Edits to an antibody Fv against a putative archaeal snRNP Sm-like protein

The target was a putative snRNP Sm-like protein from Archaea: MMNANVNFTQERPFDLLNKSIGKQVLVRLKNNLSIRGKITSFDAHMNIVMDGAEELDSSGELKAKLGIILLRGGNIIFVSPT

The starting Fv, with its heavy chain (HC) and light chain (LC) each numbered sequentially, was: VH: QVQLQESGPGLVKPSETLSLTCTVSGFSVSDDYSHWVRQAPGKGLEWLGVISPSEYKSYNTPFTSRLTISVDTSKNQFSLKLSSVTAADTAVYYCARSNNNSDWHWGQGTLVTVSS VL: EIVLTQSPDFQSVTPKEKVTITCRASQSVNINLHWYQQKPDQSPKLLIKHAKTLLSGIPSRFSGSGSGTDFTLTINSLEAEDAATYYCQQDKKFPDTFGQGTKLEIK

All structures and binding changes came from computational predictions of each variant's interface, not from measurements.

Mutant 1 combined HC Y56W and K57V. HC Tyr56 had hydrogen-bonded to target Arg36 and packed against Arg36, Leu56 and Leu62, while HC Lys57 had paired backbones with target Leu62. Predicted affinity decreased sharply. The complex could not be modelled reliably, leaving the role of each edit unknown.

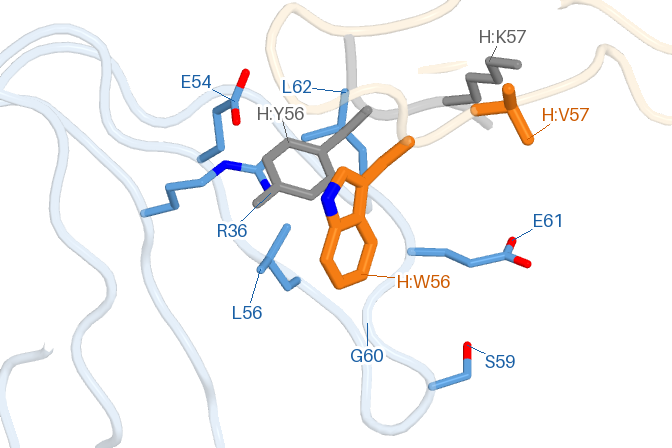
HC Y56W and K57V near target Arg36, Leu56 and Leu62, with old side chains in gray, new ones in orange and target residues in blue. Here and below, any dashes link polar atoms that lie close in one sampled model; some don't hold up in repeat predictions, and the text doesn't count them.

Mutant 2 carried HC S54M, at a serine that only grazed target Gln24 and Glu54. It was predicted to bind better and became the best design so far. The methionine lay against target Gln24, Arg36 and Glu54, and HC Ser58 gained contact with target Leu62. The longer, flexible side chain probably covered surface that serine could not reach.

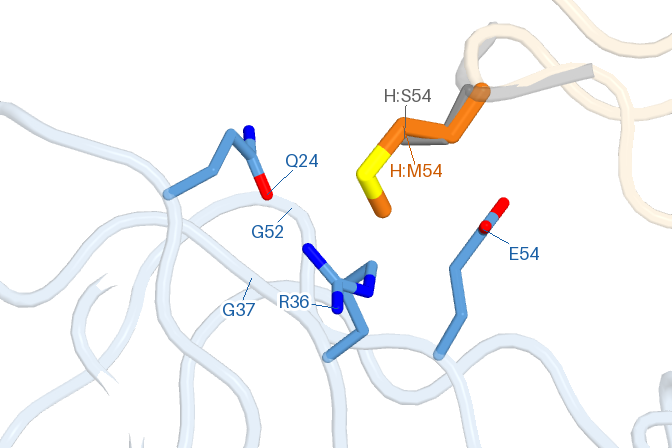
HC S54M with target Gln24, Arg36 and Glu54.

In mutant 3, LC F94M replaced a ring that rested on target Leu62 through Lys65. Predicted binding was greatly reduced. Methionine kept the backbone hydrogen bond to target Lys63 but lost Ala64, and other contacts rearranged, with HC Tyr56 leaving target Leu62. A flat, rigid ring may seat this stretch better than a flexible chain.

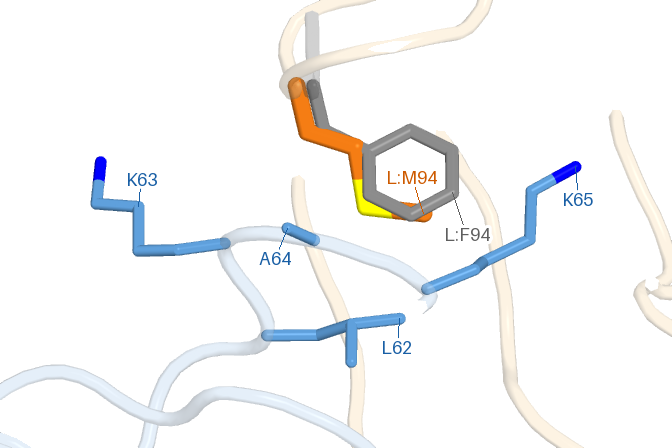
LC F94M with target Leu62 through Lys65.

Mutant 4 joined HC S52P and Y59F with LC F94H. HC Ser52 had hydrogen-bonded to target Glu54, HC Tyr59 had brushed Glu61, and LC Phe94 had covered Leu62 and its neighbours. The set was predicted to be strongly deleterious. No dependable structure emerged, although proline lacks the hydroxyl available to target Glu54 and histidine is more polar than phenylalanine.

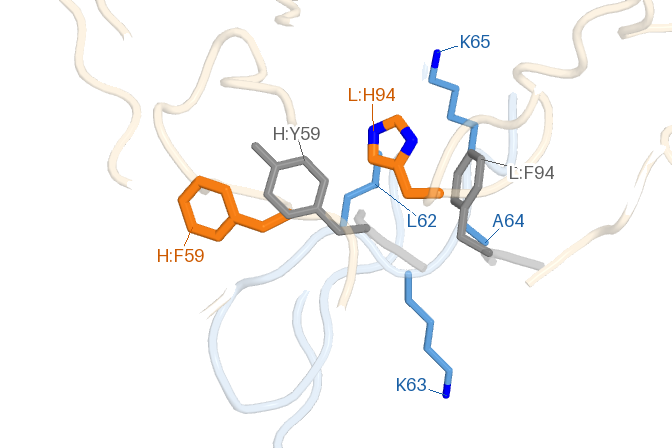
LC F94H and HC Y59F with target Leu62 through Lys65.

Mutant 5 introduced HC Y56R at the tyrosine contacting target Arg36, Leu56 and Leu62. Predicted affinity decreased. The arginine lost the hydrogen bond and the Leu62 contact, and it placed a positive charge beside target Arg36, where repulsion was likely.

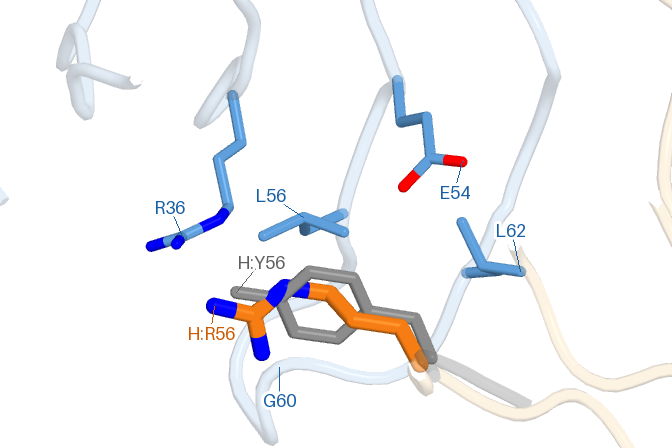
HC Y56R with target Arg36, Leu56 and Leu62.

Mutant 6, HC S52G with Y56F, removed the hydroxyls from residues that had hydrogen-bonded to target Glu54 and Arg36, respectively. It was predicted to bind much worse. Lost hydrogen bonding or a loop loosened by glycine could have contributed, but the binding mode was too uncertain to tell.

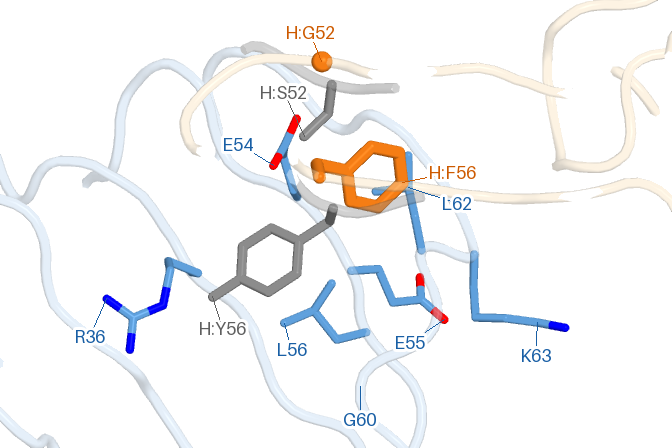
HC Y56F and S52G, overlaid on the earlier design's pose, with target Arg36, Glu54 and Leu62.

Mutant 7 comprised HC P53K, HC N99E and LC K92I, at residues in faint contact with target Glu54, Lys65 and Ala64, respectively. Together they were predicted to be very harmful. The new charges looked complementary to their target neighbours, yet no credible complex formed and the cause remained unresolved.

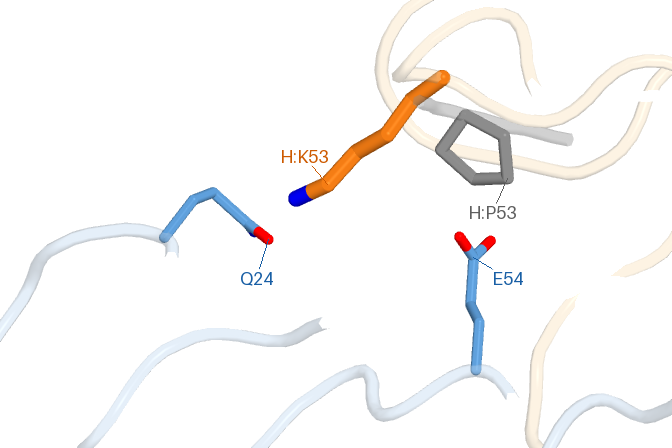
HC P53K with target Gln24 and Glu54.

Mutant 8 made the LC edits K92Y and K93R, where the lysines had scarcely reached target Ala64 and Lys63. Predicted binding was improved, and both edits were carried forward alongside HC S54M. LC Tyr92 remained marginal, whereas LC Arg93 formed a salt bridge with target Glu55. That bridge was the likelier source of the gain, although neither edit was tested alone.

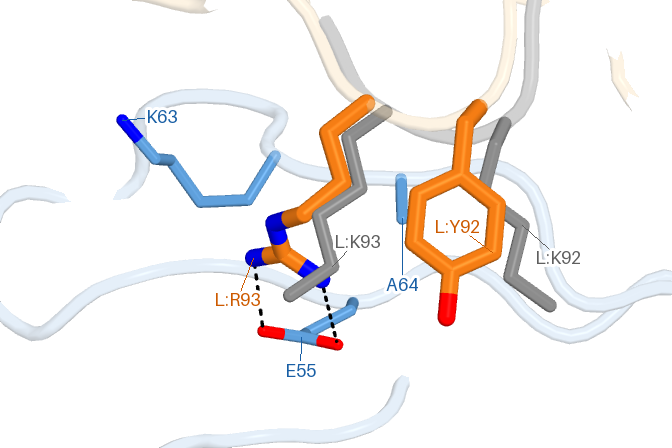
LC K93R and K92Y with target Glu55, Lys63 and Ala64.

Mutant 9 combined HC Y33E, M54Y and K57F. HC Tyr33 had hydrogen-bonded to target Glu54 and leaned on Lys65, HC Met54 had covered Arg36, Gly37 and Glu54, and HC Lys57 had held the Leu62 backbone. Predicted affinity decreased steeply. Without a trustworthy structure, repulsion between HC Glu33 and target Glu54 was only one possible cause.

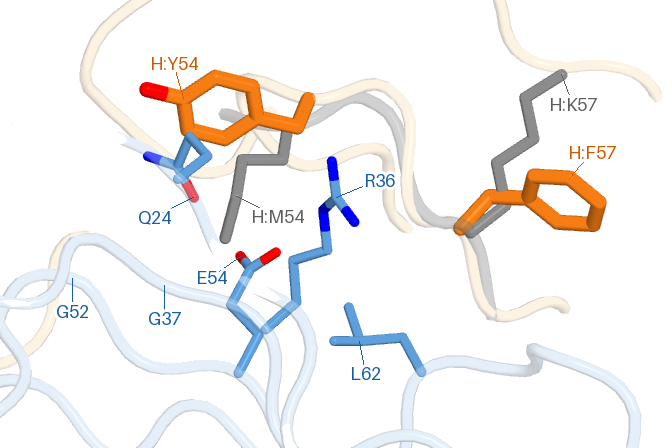
HC M54Y and K57F, overlaid on the earlier design's pose, with target Arg36, Glu54 and Leu62.

In mutant 10, HC Y56K replaced the tyrosine bonded to target Arg36, and HC N99E altered a light contact with target Lys65. The pair was predicted to be highly deleterious. HC Lys56 sat close to Arg36 and lost Leu62, echoing mutant 5, while HC Glu99 made no salt bridge to Lys65. Like charges again offered a partial explanation.

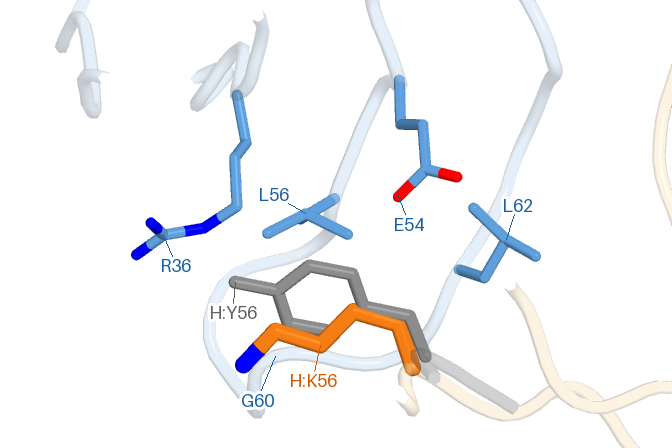
HC Y56K with target Arg36, Leu56 and Leu62.

Mutant 11 carried only HC P53D, at a proline that just met target Glu54. It was predicted to bind far worse and could not be placed on the target with confidence. A carboxylate near Glu54 may have been unfavourable, or the loop may have depended on proline's rigidity.

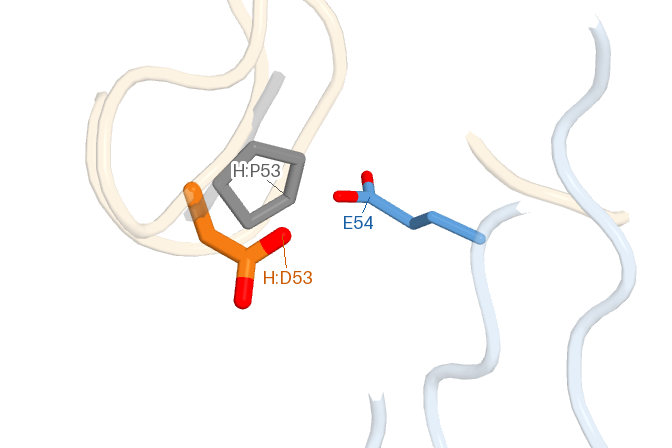
HC P53D, overlaid on the earlier design's pose, with target Glu54.

Mutant 12, HC P53L, put an uncharged residue at the same spot beside target Glu54. Predicted binding was severely reduced. Leucine made equally little contact, and a backbone hydrogen bond from LC Asp91 to target Lys65 disappeared. Since both aspartate and leucine fared poorly, proline probably mattered for loop shape more than for direct contact.

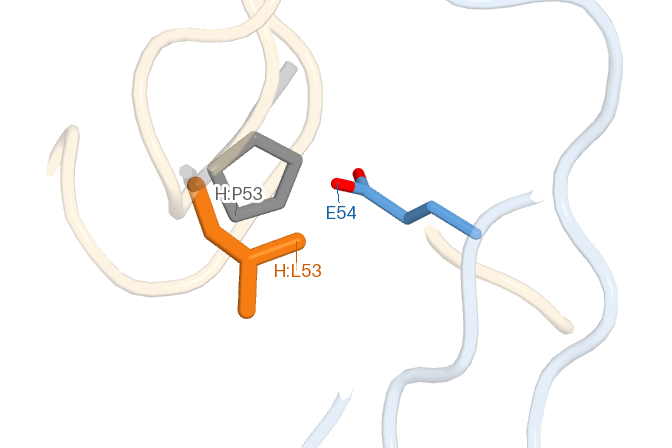
HC P53L with target Glu54.

Mutant 13 paired HC V50L, at the fringe of target Leu62, with HC K57W, at that residue's backbone partner. A large decrease in predicted affinity followed. HC Leu50 stayed peripheral and LC Arg93 gained contact with target Ala64, but HC Trp57 lost the backbone hydrogen bond. Added bulk at either site may have disturbed the pairing.

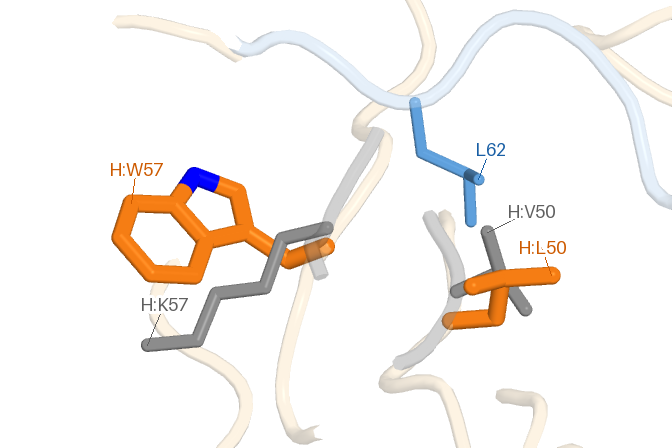
HC K57W and V50L with target Leu62.

Mutant 14 combined HC E55G, Y56A and N100Q. HC Glu55 had made no lasting contact, HC Tyr56 had engaged target Arg36, Leu56 and Leu62, and HC Asn100 had rested on target Gly67. Predicted affinity increased, making this the best design so far. HC Gln100 hydrogen-bonded to the backbone of target Gly52, Ala53 and Gly67 and packed against Gly52 and Lys65, while HC Ala56 retained only Leu62. HC Tyr33 shifted its packing from target Glu54 to Leu62, and HC Asn99 gained a backbone hydrogen bond to target Lys65 as LC Asp91 lost one. Glutamine's extra reach plausibly outweighed the lost tyrosine contacts, although the edits were not separated.

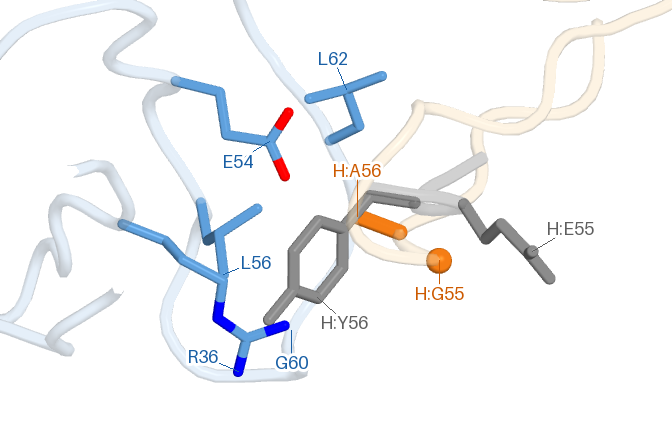
HC Y56A and E55G with target Arg36, Leu56 and Leu62.

Mutant 15 contained HC Y33F and S52N, both at hydrogen-bond partners of target Glu54, and LC F94T, at the ring spanning target Leu62 through Lys65. It was predicted to bind much worse. HC Asn52 kept its bond, but HC Phe33 could not, and HC Met54 lost most of its packing. LC Thr94 bonded to the target backbone yet packed only against Leu62. New LC hydrogen bonds to target Lys65 apparently did not offset these losses.

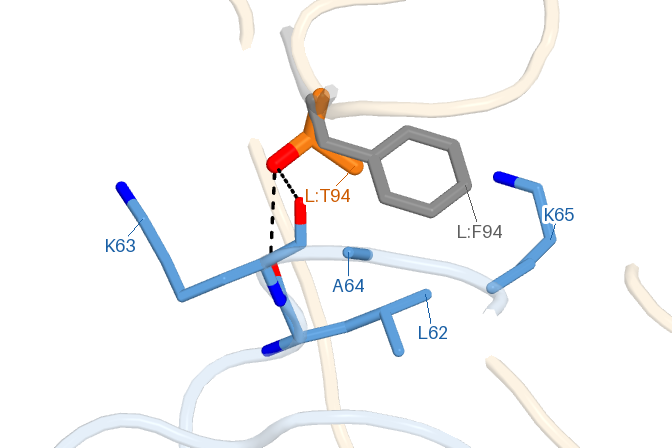
LC F94T with target Leu62 through Lys65.

Mutant 16 brought together HC Y33F, HC S98N and LC F94K. HC Tyr33 had bonded to target Glu54, HC Ser98 had skimmed Lys65, and LC Phe94 had lain along Leu62 through Lys65. The combination was predicted to be harmful. HC Phe33 lacked the hydrogen bond, HC Asn98 remained marginal, and LC Lys94 lost target Ala64 and Lys65, although other residues gained contacts with Lys65. The missing hydroxyl, the missing ring or both were probably responsible.

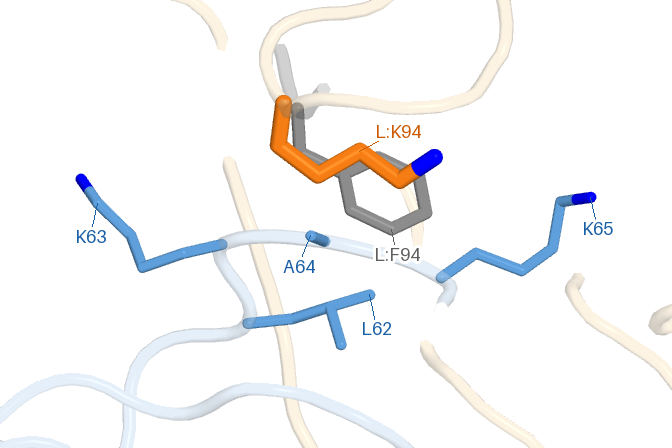
LC F94K with target Leu62 through Lys65.

In mutant 17, HC M54K replaced the methionine lying across target Gln24, Arg36, Gly37 and Glu54. Predicted binding was reduced. Lysine kept only Gln24 and Arg36 and formed no salt bridge with Glu54, suggesting that a neutral side chain better suited this patch beside an arginine.

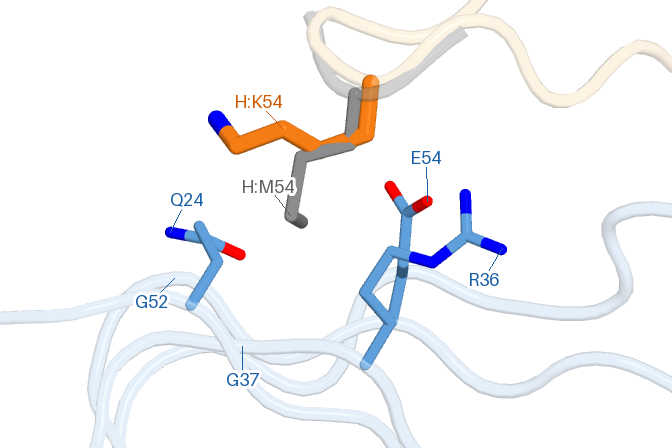
HC M54K with target Gln24, Arg36, Gly37 and Glu54.

Mutant 18 made the edit HC K57R at the backbone partner of target Leu62. It was predicted to be neutral and was not retained. The backbone hydrogen bond persisted, as might be expected when a similar side chain is swapped in at a main-chain contact.

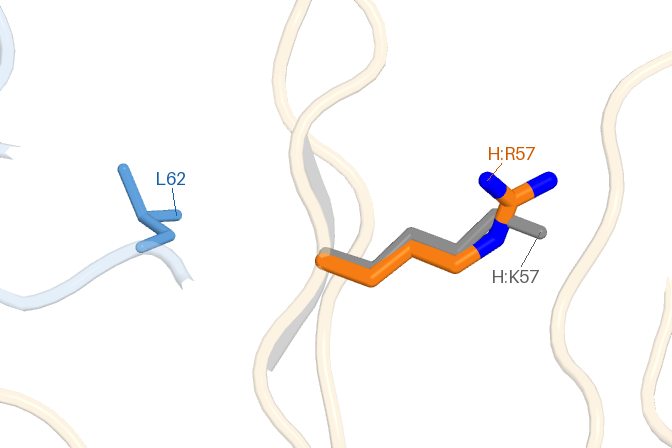
HC K57R with target Leu62.

The best design overall was mutant 14, which carried HC S54M, E55G, Y56A and N100Q with LC K92Y and K93R. It had a confidently modelled interface and was predicted to bind far better than the starting Fv. Its sequence was: VH: QVQLQESGPGLVKPSETLSLTCTVSGFSVSDDYSHWVRQAPGKGLEWLGVISPMGAKSYNTPFTSRLTISVDTSKNQFSLKLSSVTAADTAVYYCARSNQNSDWHWGQGTLVTVSS VL: EIVLTQSPDFQSVTPKEKVTITCRASQSVNINLHWYQQKPDQSPKLLIKHAKTLLSGIPSRFSGSGSGTDFTLTINSLEAEDAATYYCQQDYRFPDTFGQGTKLEIK

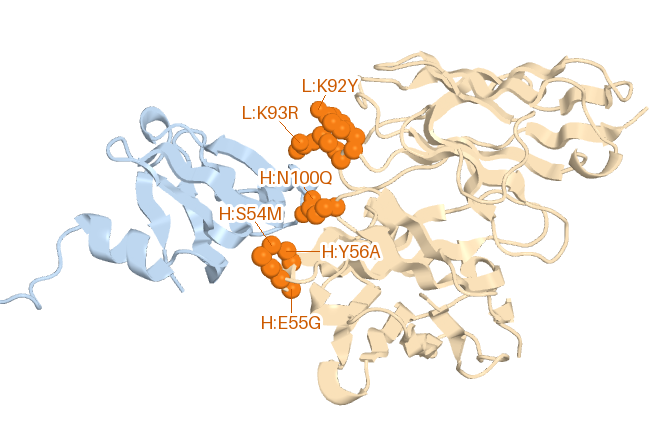
The final complex, with the target in pale blue, the binder in pale orange and side chains that differ from the start as orange spheres.

Overall, the predictions favoured a binder that held target Glu54 and the stretch from Leu62 to Lys65. The hydroxyl-bearing HC Tyr33 and Ser52 served Glu54, a phenylalanine at LC 94 covered the stretch, LC Asp91 paired with the charge of Lys65, and the backbones of HC 57 and LC 94 bonded to those of Leu62 and Lys63. Lysine or arginine suited HC 57. Around this core, the predictions favoured longer side chains that turned slight contacts into fuller ones: methionine at HC 54 and, on the evidence of combined edits only, arginine at LC 93 for target Glu55 and glutamine at HC 100 for the target backbone. HC 56 could be as small as alanine in that setting. The predictions argued against positive charge at HC 54 or 56 near target Arg36, against replacing HC Pro53 or LC Phe94 and, less directly, against bulky aromatics at HC 57 or loss of the hydrogen bonds to target Glu54.